Antibody variants against the sulfurtransferase TusA

Our target is the sulfurtransferase TusA from Alphaproteobacteria.

Target sequence: MKDSVENYEIILDTSGTECPIPVLKARRLTSTLKDGTIVKIIATDPLAEADFQHYCSQSNYEYLSCHKQNGKIIIRYKFKNI

Starting antibody Fv: VH: QVQLQESGPGLVKPSETLSLTCTVSGFTDTDYNIHWVRQAPGKGLEWLGVIDTYGLADYNTPFTSRLTISVDTSKNQFSLKLSSVTAADTAVYYCARLNTGYQDHWGQGTLVTVSS VL: EIVLTQSPDFQSVTPKEKVTITCRASQSVGYLLHWYQQKPDQSPKLLIKHISELVSGIPSRFSGSGSGTDFTLTINSLEAEDAATYYCQQGVVDPYTFGQGTKLEIK

Predicted starting complex, target first:
Amino acid sequence: MKDSVENYEIILDTSGTECPIPVLKARRLTSTLKDGTIVKIIATDPLAEADFQHYCSQSNYEYLSCHKQNGKIIIRYKFKNI
Amino acid sequence: QVQLQESGPGLVKPSETLSLTCTVSGFTDTDYNIHWVRQAPGKGLEWLGVIDTYGLADYNTPFTSRLTISVDTSKNQFSLKLSSVTAADTAVYYCARLNTGYQDHWGQGTLVTVSS
Amino acid sequence: EIVLTQSPDFQSVTPKEKVTITCRASQSVGYLLHWYQQKPDQSPKLLIKHISELVSGIPSRFSGSGSGTDFTLTINSLEAEDAATYYCQQGVVDPYTFGQGTKLEIK
Repeated sequence: MKDSVENYEIILDTSGTECPIPVLKARRLTSTLKDGTIVKIIATDPLAEADFQHYCSQSNYEYLSCHKQNGKIIIRYKFKNI
Repeated sequence: QVQLQESGPGLVKPSETLSLTCTVSGFTDTDYNIHWVRQAPGKGLEWLGVIDTYGLADYNTPFTSRLTISVDTSKNQFSLKLSSVTAADTAVYYCARLNTGYQDHWGQGTLVTVSS
Repeated sequence: EIVLTQSPDFQSVTPKEKVTITCRASQSVGYLLHWYQQKPDQSPKLLIKHISELVSGIPSRFSGSGSGTDFTLTINSLEAEDAATYYCQQGVVDPYTFGQGTKLEIK
């Protein structure tokens, strides 16, 4: 039971948007999330990796990974409700 | 307590712009989202869009060319403008604060009739 | 867009009986699935959030269950005041969407 929320992934597709929109959309999503939810960001803005590293640092979220796939930037972080 | 109240004209002529205001009060936080939802008589709920206190709005796809949602945080007011209305836009219009860590809050709704 | 399909559209029910309403999503909504009650001439009222979390003040005869794409609202012993239209709603993807509604009436 402990692992169900931690293994669940919410996908937020921000493709086609540029700074600051991807992070603003991620912030808006937080009002609906449970603690420990993994957020997967799909982005096309080349600044997205740096933007989300900063966002997670400022918010005390756990930044997990960033990689490129099929011309998109895929970022994962763990939401913390604190 | 958080309160939301819709206001605006109850009757709008076809082809004109429907304009509504949602006045909010009782908030203890400054970073929140306001949603607009409508309901045609005898029909289900239709999500129109959302705006945050930073002014970032998103719209339901059929409305992207006609709908503008805006905010004036100094007046705690959220506005909806829907252009080029037809009889199909006759509905009760709600503003709401949805899916928070607290209970949802809905306005009482305001009926807008589109008629000559 | 995620389409939510409810079943049934309408049900005439006897007090004290168990009522089950289903909601199917066209793609996974995770735990971001909620249930609303709307009585005539009133605003919608949130009953259950996150599939199964009962909102404060809502009677315990209401419950929710499901996962992924298939969800259920249950009223274990229907009361006359439960005559209303019920909507499921997803909040994982913009646009947010509602099911088409299920109207319950008392026999």

Every structure and binding effect described here is predicted by computation, and none is measured in a laboratory.

The first trial is heavy Gly101Asn, in CDR-H3, with each chain numbered sequentially. The modelled interface improves. Glycine only grazes target Ser31, whereas asparagine reaches out to hydrogen-bond with target Asn81. That new polar link probably explains the gain, and the replacement is carried forward.

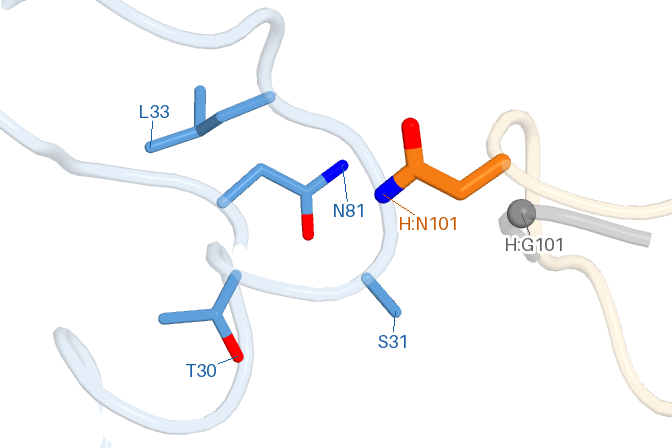
Heavy Gly101Asn, with the old side chain in gray, the new one in orange, and target Thr30, Ser31, Leu33 and Asn81 in blue. Throughout, dashed lines are the polar contacts of just the one model drawn; the description keeps to bonds found in a majority of the models.

Next door, heavy Thr100Leu leaves the modelled interface about level with the best design so far. The backbone hydrogen bond to target Ser31 survives, while a hydrogen bond to the backbone of target Thr32 gives way to packing against that residue. It looks like an even trade, and threonine stays.

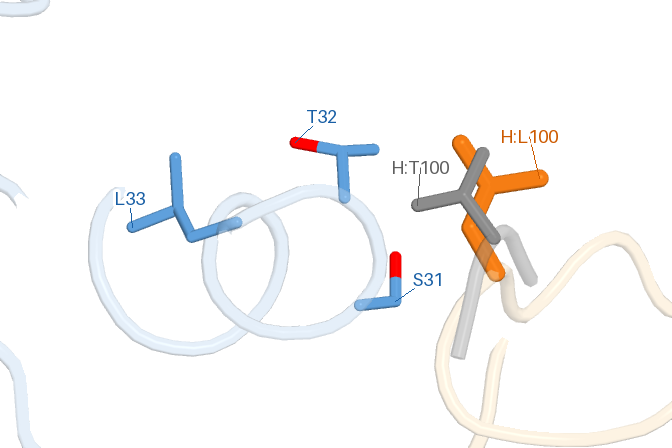
Heavy Thr100Leu beside target Ser31, Thr32 and Leu33.

The third trial pairs light Leu32Ile in CDR-L1 with light Val93Leu in CDR-L3, and the modelled interface hardly changes. Isoleucine covers target Ile10 and Thr32 as leucine does. Light 93 loses touch with target Leu12, and heavy Thr100 loses its bond to Thr32, apparently at little net cost. Neither replacement is kept.

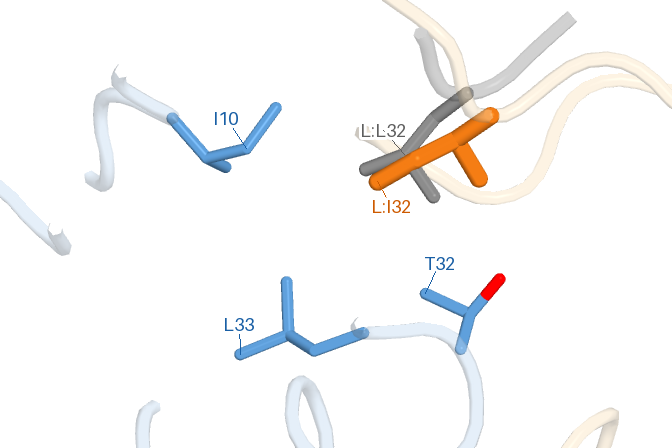
Light Leu32Ile beside target Ile10, Thr32 and Leu33.

Now take heavy Asp52Trp, in CDR-H2. The modelled interface deteriorates sharply. Aspartate sits at the fringe of target Leu24 and Arg28. Tryptophan presses against that arginine, which loses its hydrogen bond to the backbone of heavy Leu56. The bulky ring probably disturbs the arginine's seat while removing a nearby negative charge, so we keep aspartate.

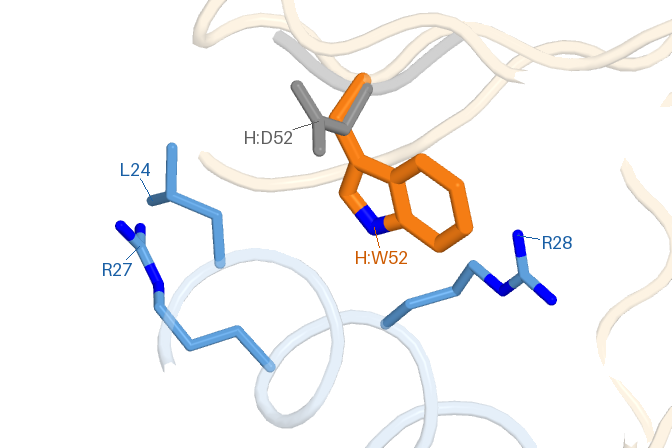
Heavy Asp52Trp near target Leu24, Arg27 and Arg28.

With light Gly30Leu, in CDR-L1, the modelled interface holds steady. Where glycine just brushes target Ile10, leucine lies against both Tyr8 and Ile10, and heavy Asn101 also settles against target Asn81. However, light Leu32 loses its own contact with Ile10, which may cancel the benefit. The replacement is set aside.

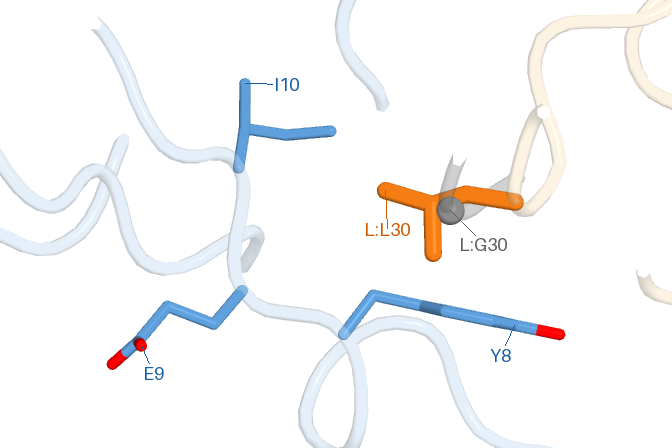
Light Gly30Leu beside target Tyr8, Glu9 and Ile10.

The sixth trial combines light Tyr31Leu in CDR-L1 with light Glu53Lys in CDR-L2, and the modelled interface deteriorates. Tyrosine spans target Tyr8, Ile10, Leu33, Lys34 and Thr37, hydrogen-bonding to Thr37 and the Lys34 backbone. Leucine holds only Tyr8, through packing and a backbone hydrogen bond. Meanwhile, the charge reversal at light 53 breaks a salt bridge to Lys34. Either loss could contribute, and both replacements are dropped.

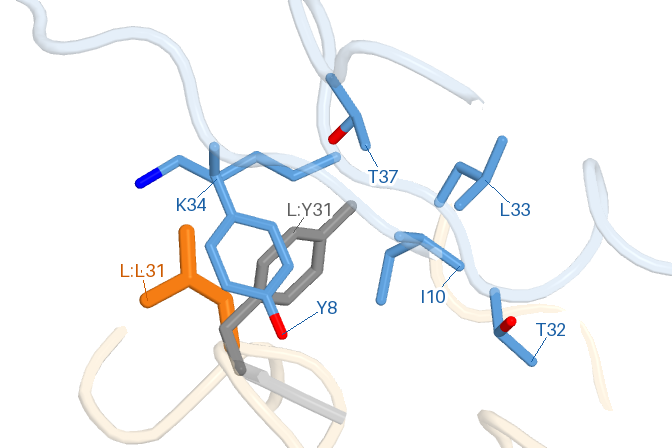
Light Tyr31Leu among target Tyr8, Ile10, Lys34 and Thr37.

What about light Asp94Lys, in CDR-L3? The modelled interface deteriorates severely. Aspartate forms a salt bridge with target Arg28, so repulsion between lysine and arginine is a plausible cause. The variant cannot be placed reliably on the target, though, so we have no new contacts to check that against. Aspartate remains.

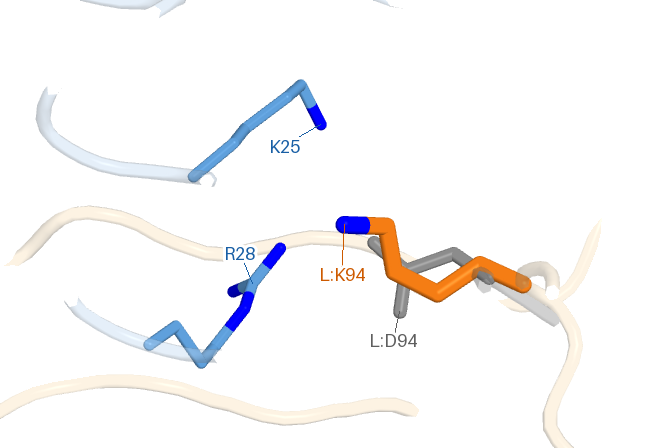
Light Asp94Lys, laid onto the earlier design's pose, near target Lys25 and Arg28.

Next, heavy Asp58Ser in CDR-H2 comes with light Val92Thr in CDR-L3. The modelled interface deteriorates, and the pair is discarded. Aspartate's salt bridges to target Lys25 and Arg28 shrink to a neutral hydrogen bond with Arg28, while light 92 only skims the target before and after. The lost charge is the likelier cause, although this trial does not isolate it.

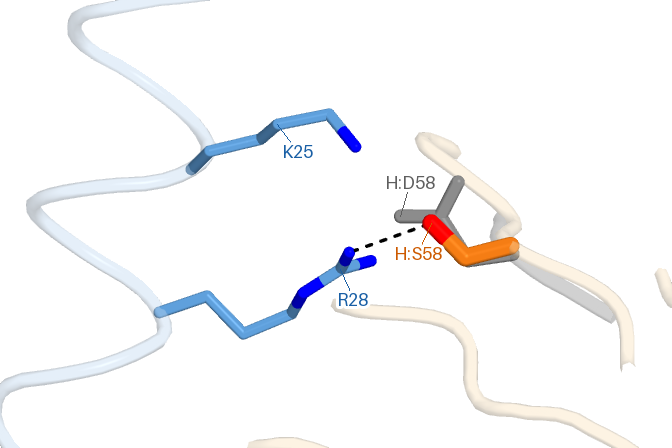
Heavy Asp58Ser facing target Lys25 and Arg28.

In the ninth trial, light Gly30Val, the modelled interface improves. Valine turns glycine's glancing contact into packing against target Tyr8 and Ile10. Leucine reaches the same residues, but valine does so without costing a neighbor its contact, which suggests that a compact hydrophobic group fits this spot better. Valine joins the best design so far.

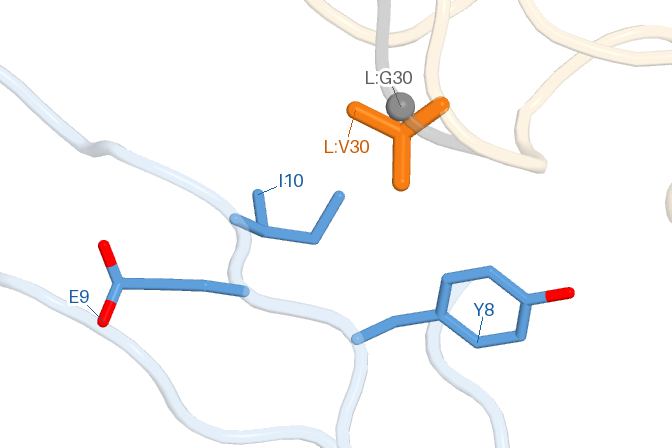
Light Gly30Val beside target Tyr8, Glu9 and Ile10.

Heavy Asn33Asp, in CDR-H1, makes little difference to the modelled interface. Both side chains rest against target Arg28. You might expect the added negative charge to help, but no salt bridge appears, and asparagine stays.

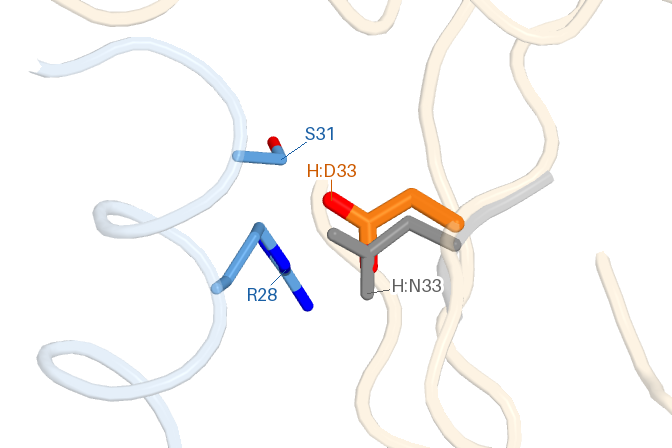
Heavy Asn33Asp near target Arg28 and Ser31.

Then comes light Glu53Tyr, and the modelled interface is essentially unchanged. The salt bridge to target Lys34 disappears, and tyrosine finds no lasting partner. Glutamate is retained, but its bridge seems dispensable, which points toward light Tyr31 as the costlier loss in the sixth trial.

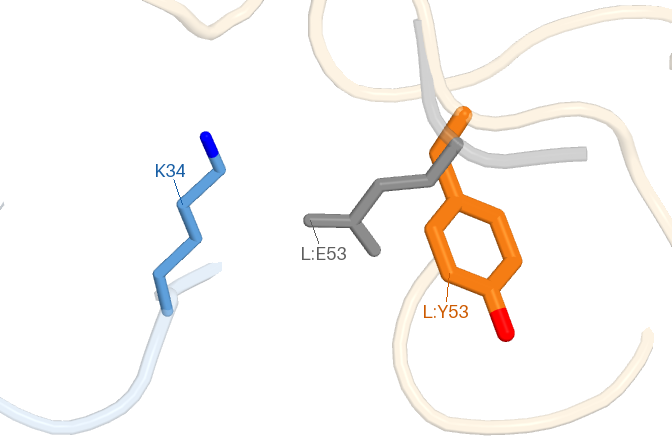
Light Glu53Tyr near target Lys34.

The twelfth trial joins heavy Asn101Arg with light Asp94Glu, and the modelled interface improves. By now, heavy Asn101 hydrogen-bonds to the backbone of target Thr30, Ser31 and Leu33. Arginine keeps the links to Thr30 and Ser31 and lays its long side chain against target Ser31, Phe79 and Asn81. At light 94, aspartate is now only marginally in touch with target Arg28, and the longer glutamate restores the salt bridge. Elsewhere, heavy Asn33 gains a hydrogen bond to Ser31, and heavy Tyr54 loses one to target Arg27. Extra reach may help at both positions, but we cannot divide the credit. Both replacements go forward.

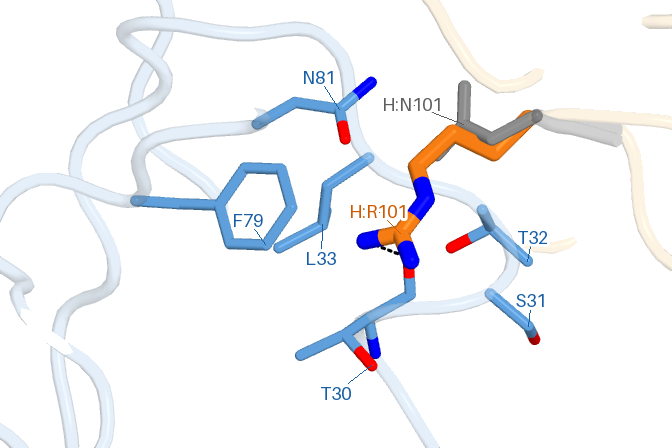
Heavy Asn101Arg among target Thr30, Ser31, Phe79 and Asn81.

When heavy Val50Ala in CDR-H2 is combined with light Tyr31Met, the modelled interface deteriorates greatly. Alanine scarcely reaches target Arg28, which valine supports. Methionine still lies against target Tyr8, Lys34 and Thr37, but lacks tyrosine's hydrogen bonds. Heavy Thr100 gains hydrogen bonding to the target, while heavy Asn33 and Arg101 lose some. Either replacement could be responsible, and neither is kept.

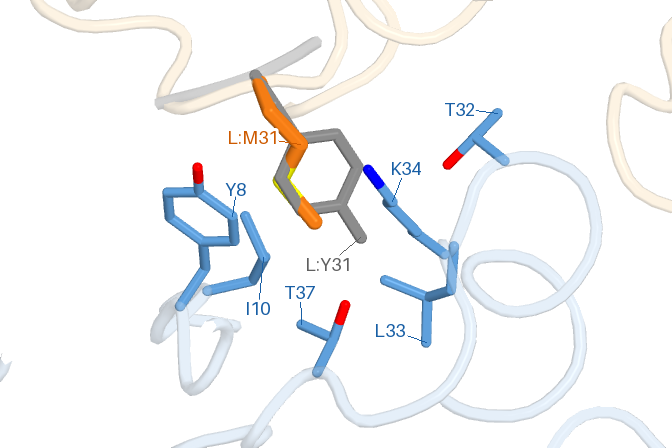
Light Tyr31Met among target Tyr8, Ile10, Lys34 and Thr37.

With light Glu94Trp, the modelled interface deteriorates. The ring leans against target Arg28 but cannot form glutamate's salt bridge. Around that arginine, heavy Asp52 gains contact and heavy Val50 loses it, while heavy Asn33 loses its bond to target Ser31. Bulk seems a poor substitute for charge, so glutamate stays.

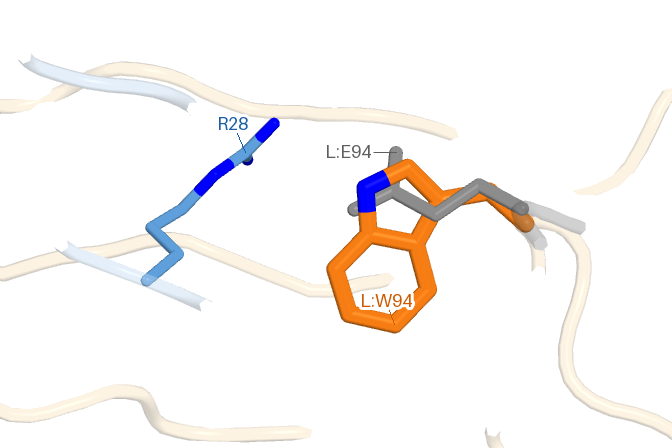
Light Glu94Trp beside target Arg28.

Now consider light Tyr31Leu on its own. The modelled interface deteriorates steeply. Leucine touches target Tyr8 and Lys34, but gives up Thr37 and the hydrogen bond to the Lys34 backbone. Nearby contacts shift in both directions, with gains at heavy Thr100 and light Val92 and losses at heavy Arg101 and light Leu32. Here the damage follows from one replacement, probably because this site needs both a broad ring and a hydroxyl. We keep tyrosine.

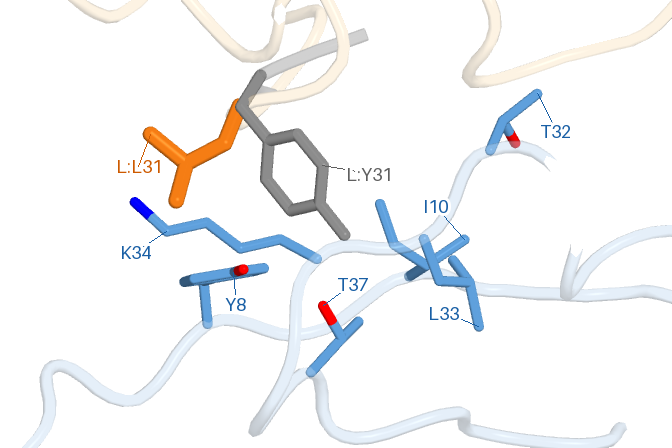
Light Tyr31Leu among target Tyr8, Thr32, Lys34 and Thr37.

The next trial is light Glu94Gly, and the modelled interface deteriorates. Without a side chain, the salt bridge to target Arg28 vanishes, and heavy Asn33 again loses its bond to target Ser31. Since a tiny neutral residue and a large one both fall short, charge appears to be what matters. Glutamate remains.

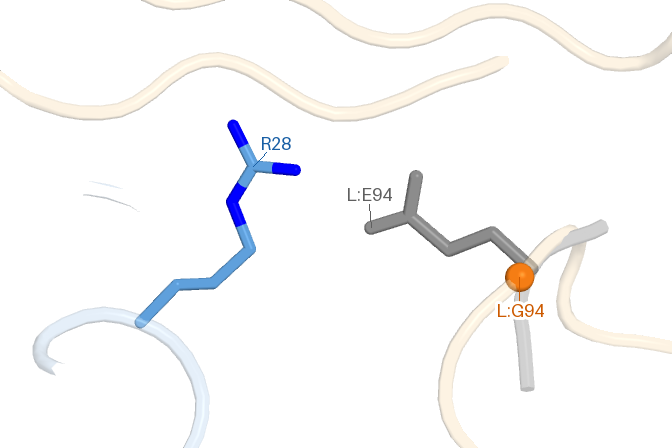
Light Glu94Gly beside target Arg28.

With light Gly91Ser, in CDR-L3, the modelled interface improves. Glycine has no stable contact, whereas serine nestles against target Thr32. Heavy Thr100 gains a hydrogen bond to the Thr32 backbone, and heavy Arg101 trades its bond to the backbone of target Thr30 for packing and a bond to that side chain. Serine may fill a small gap and help seat CDR-H3, and it is kept.

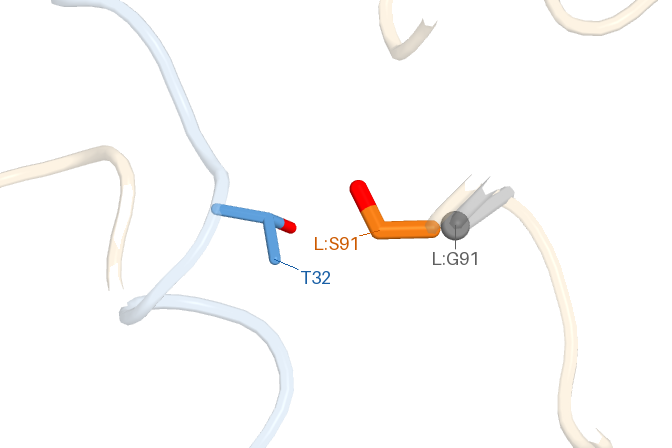
Light Gly91Ser beside target Thr32.

The best design overall therefore carries heavy Gly101Arg with light Gly30Val, Gly91Ser and Asp94Glu. Its modelled interface is far better than the starting one and is predicted with confidence.

Final sequence: VH: QVQLQESGPGLVKPSETLSLTCTVSGFTDTDYNIHWVRQAPGKGLEWLGVIDTYGLADYNTPFTSRLTISVDTSKNQFSLKLSSVTAADTAVYYCARLNTRYQDHWGQGTLVTVSS VL: EIVLTQSPDFQSVTPKEKVTITCRASQSVVYLLHWYQQKPDQSPKLLIKHISELVSGIPSRFSGSGSGTDFTLTINSLEAEDAATYYCQQSVVEPYTFGQGTKLEIK

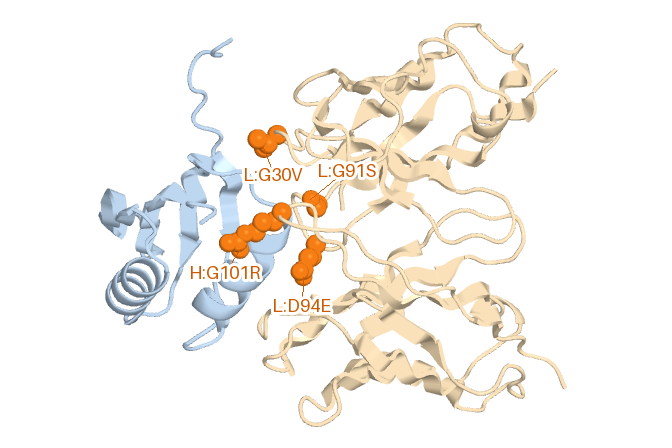
The whole final complex, with the target in pale blue, the antibody in pale orange, and side chains that differ from the start as orange spheres.

So what does TusA want from a binder? The predictions favor acidic side chains around its basic helix, with heavy Asp52, heavy Asp58 and light Glu94 converging on target Arg28, Asp58 also reaching target Lys25, and heavy Asp31 pairing with target Arg27. They favor tyrosine at light 31, for packing and hydrogen bonding together, with a compact valine at light 30 and a small serine at light 91. At heavy 101 they favor a polar side chain long enough to reach target Asn81.

There appears to be some latitude at heavy 33 and 100 and at light 32 and 53. What the predictions advise against is a bulky ring at heavy 52, an aliphatic stand-in for light Tyr31, and removing or reversing the negative charge around target Arg28.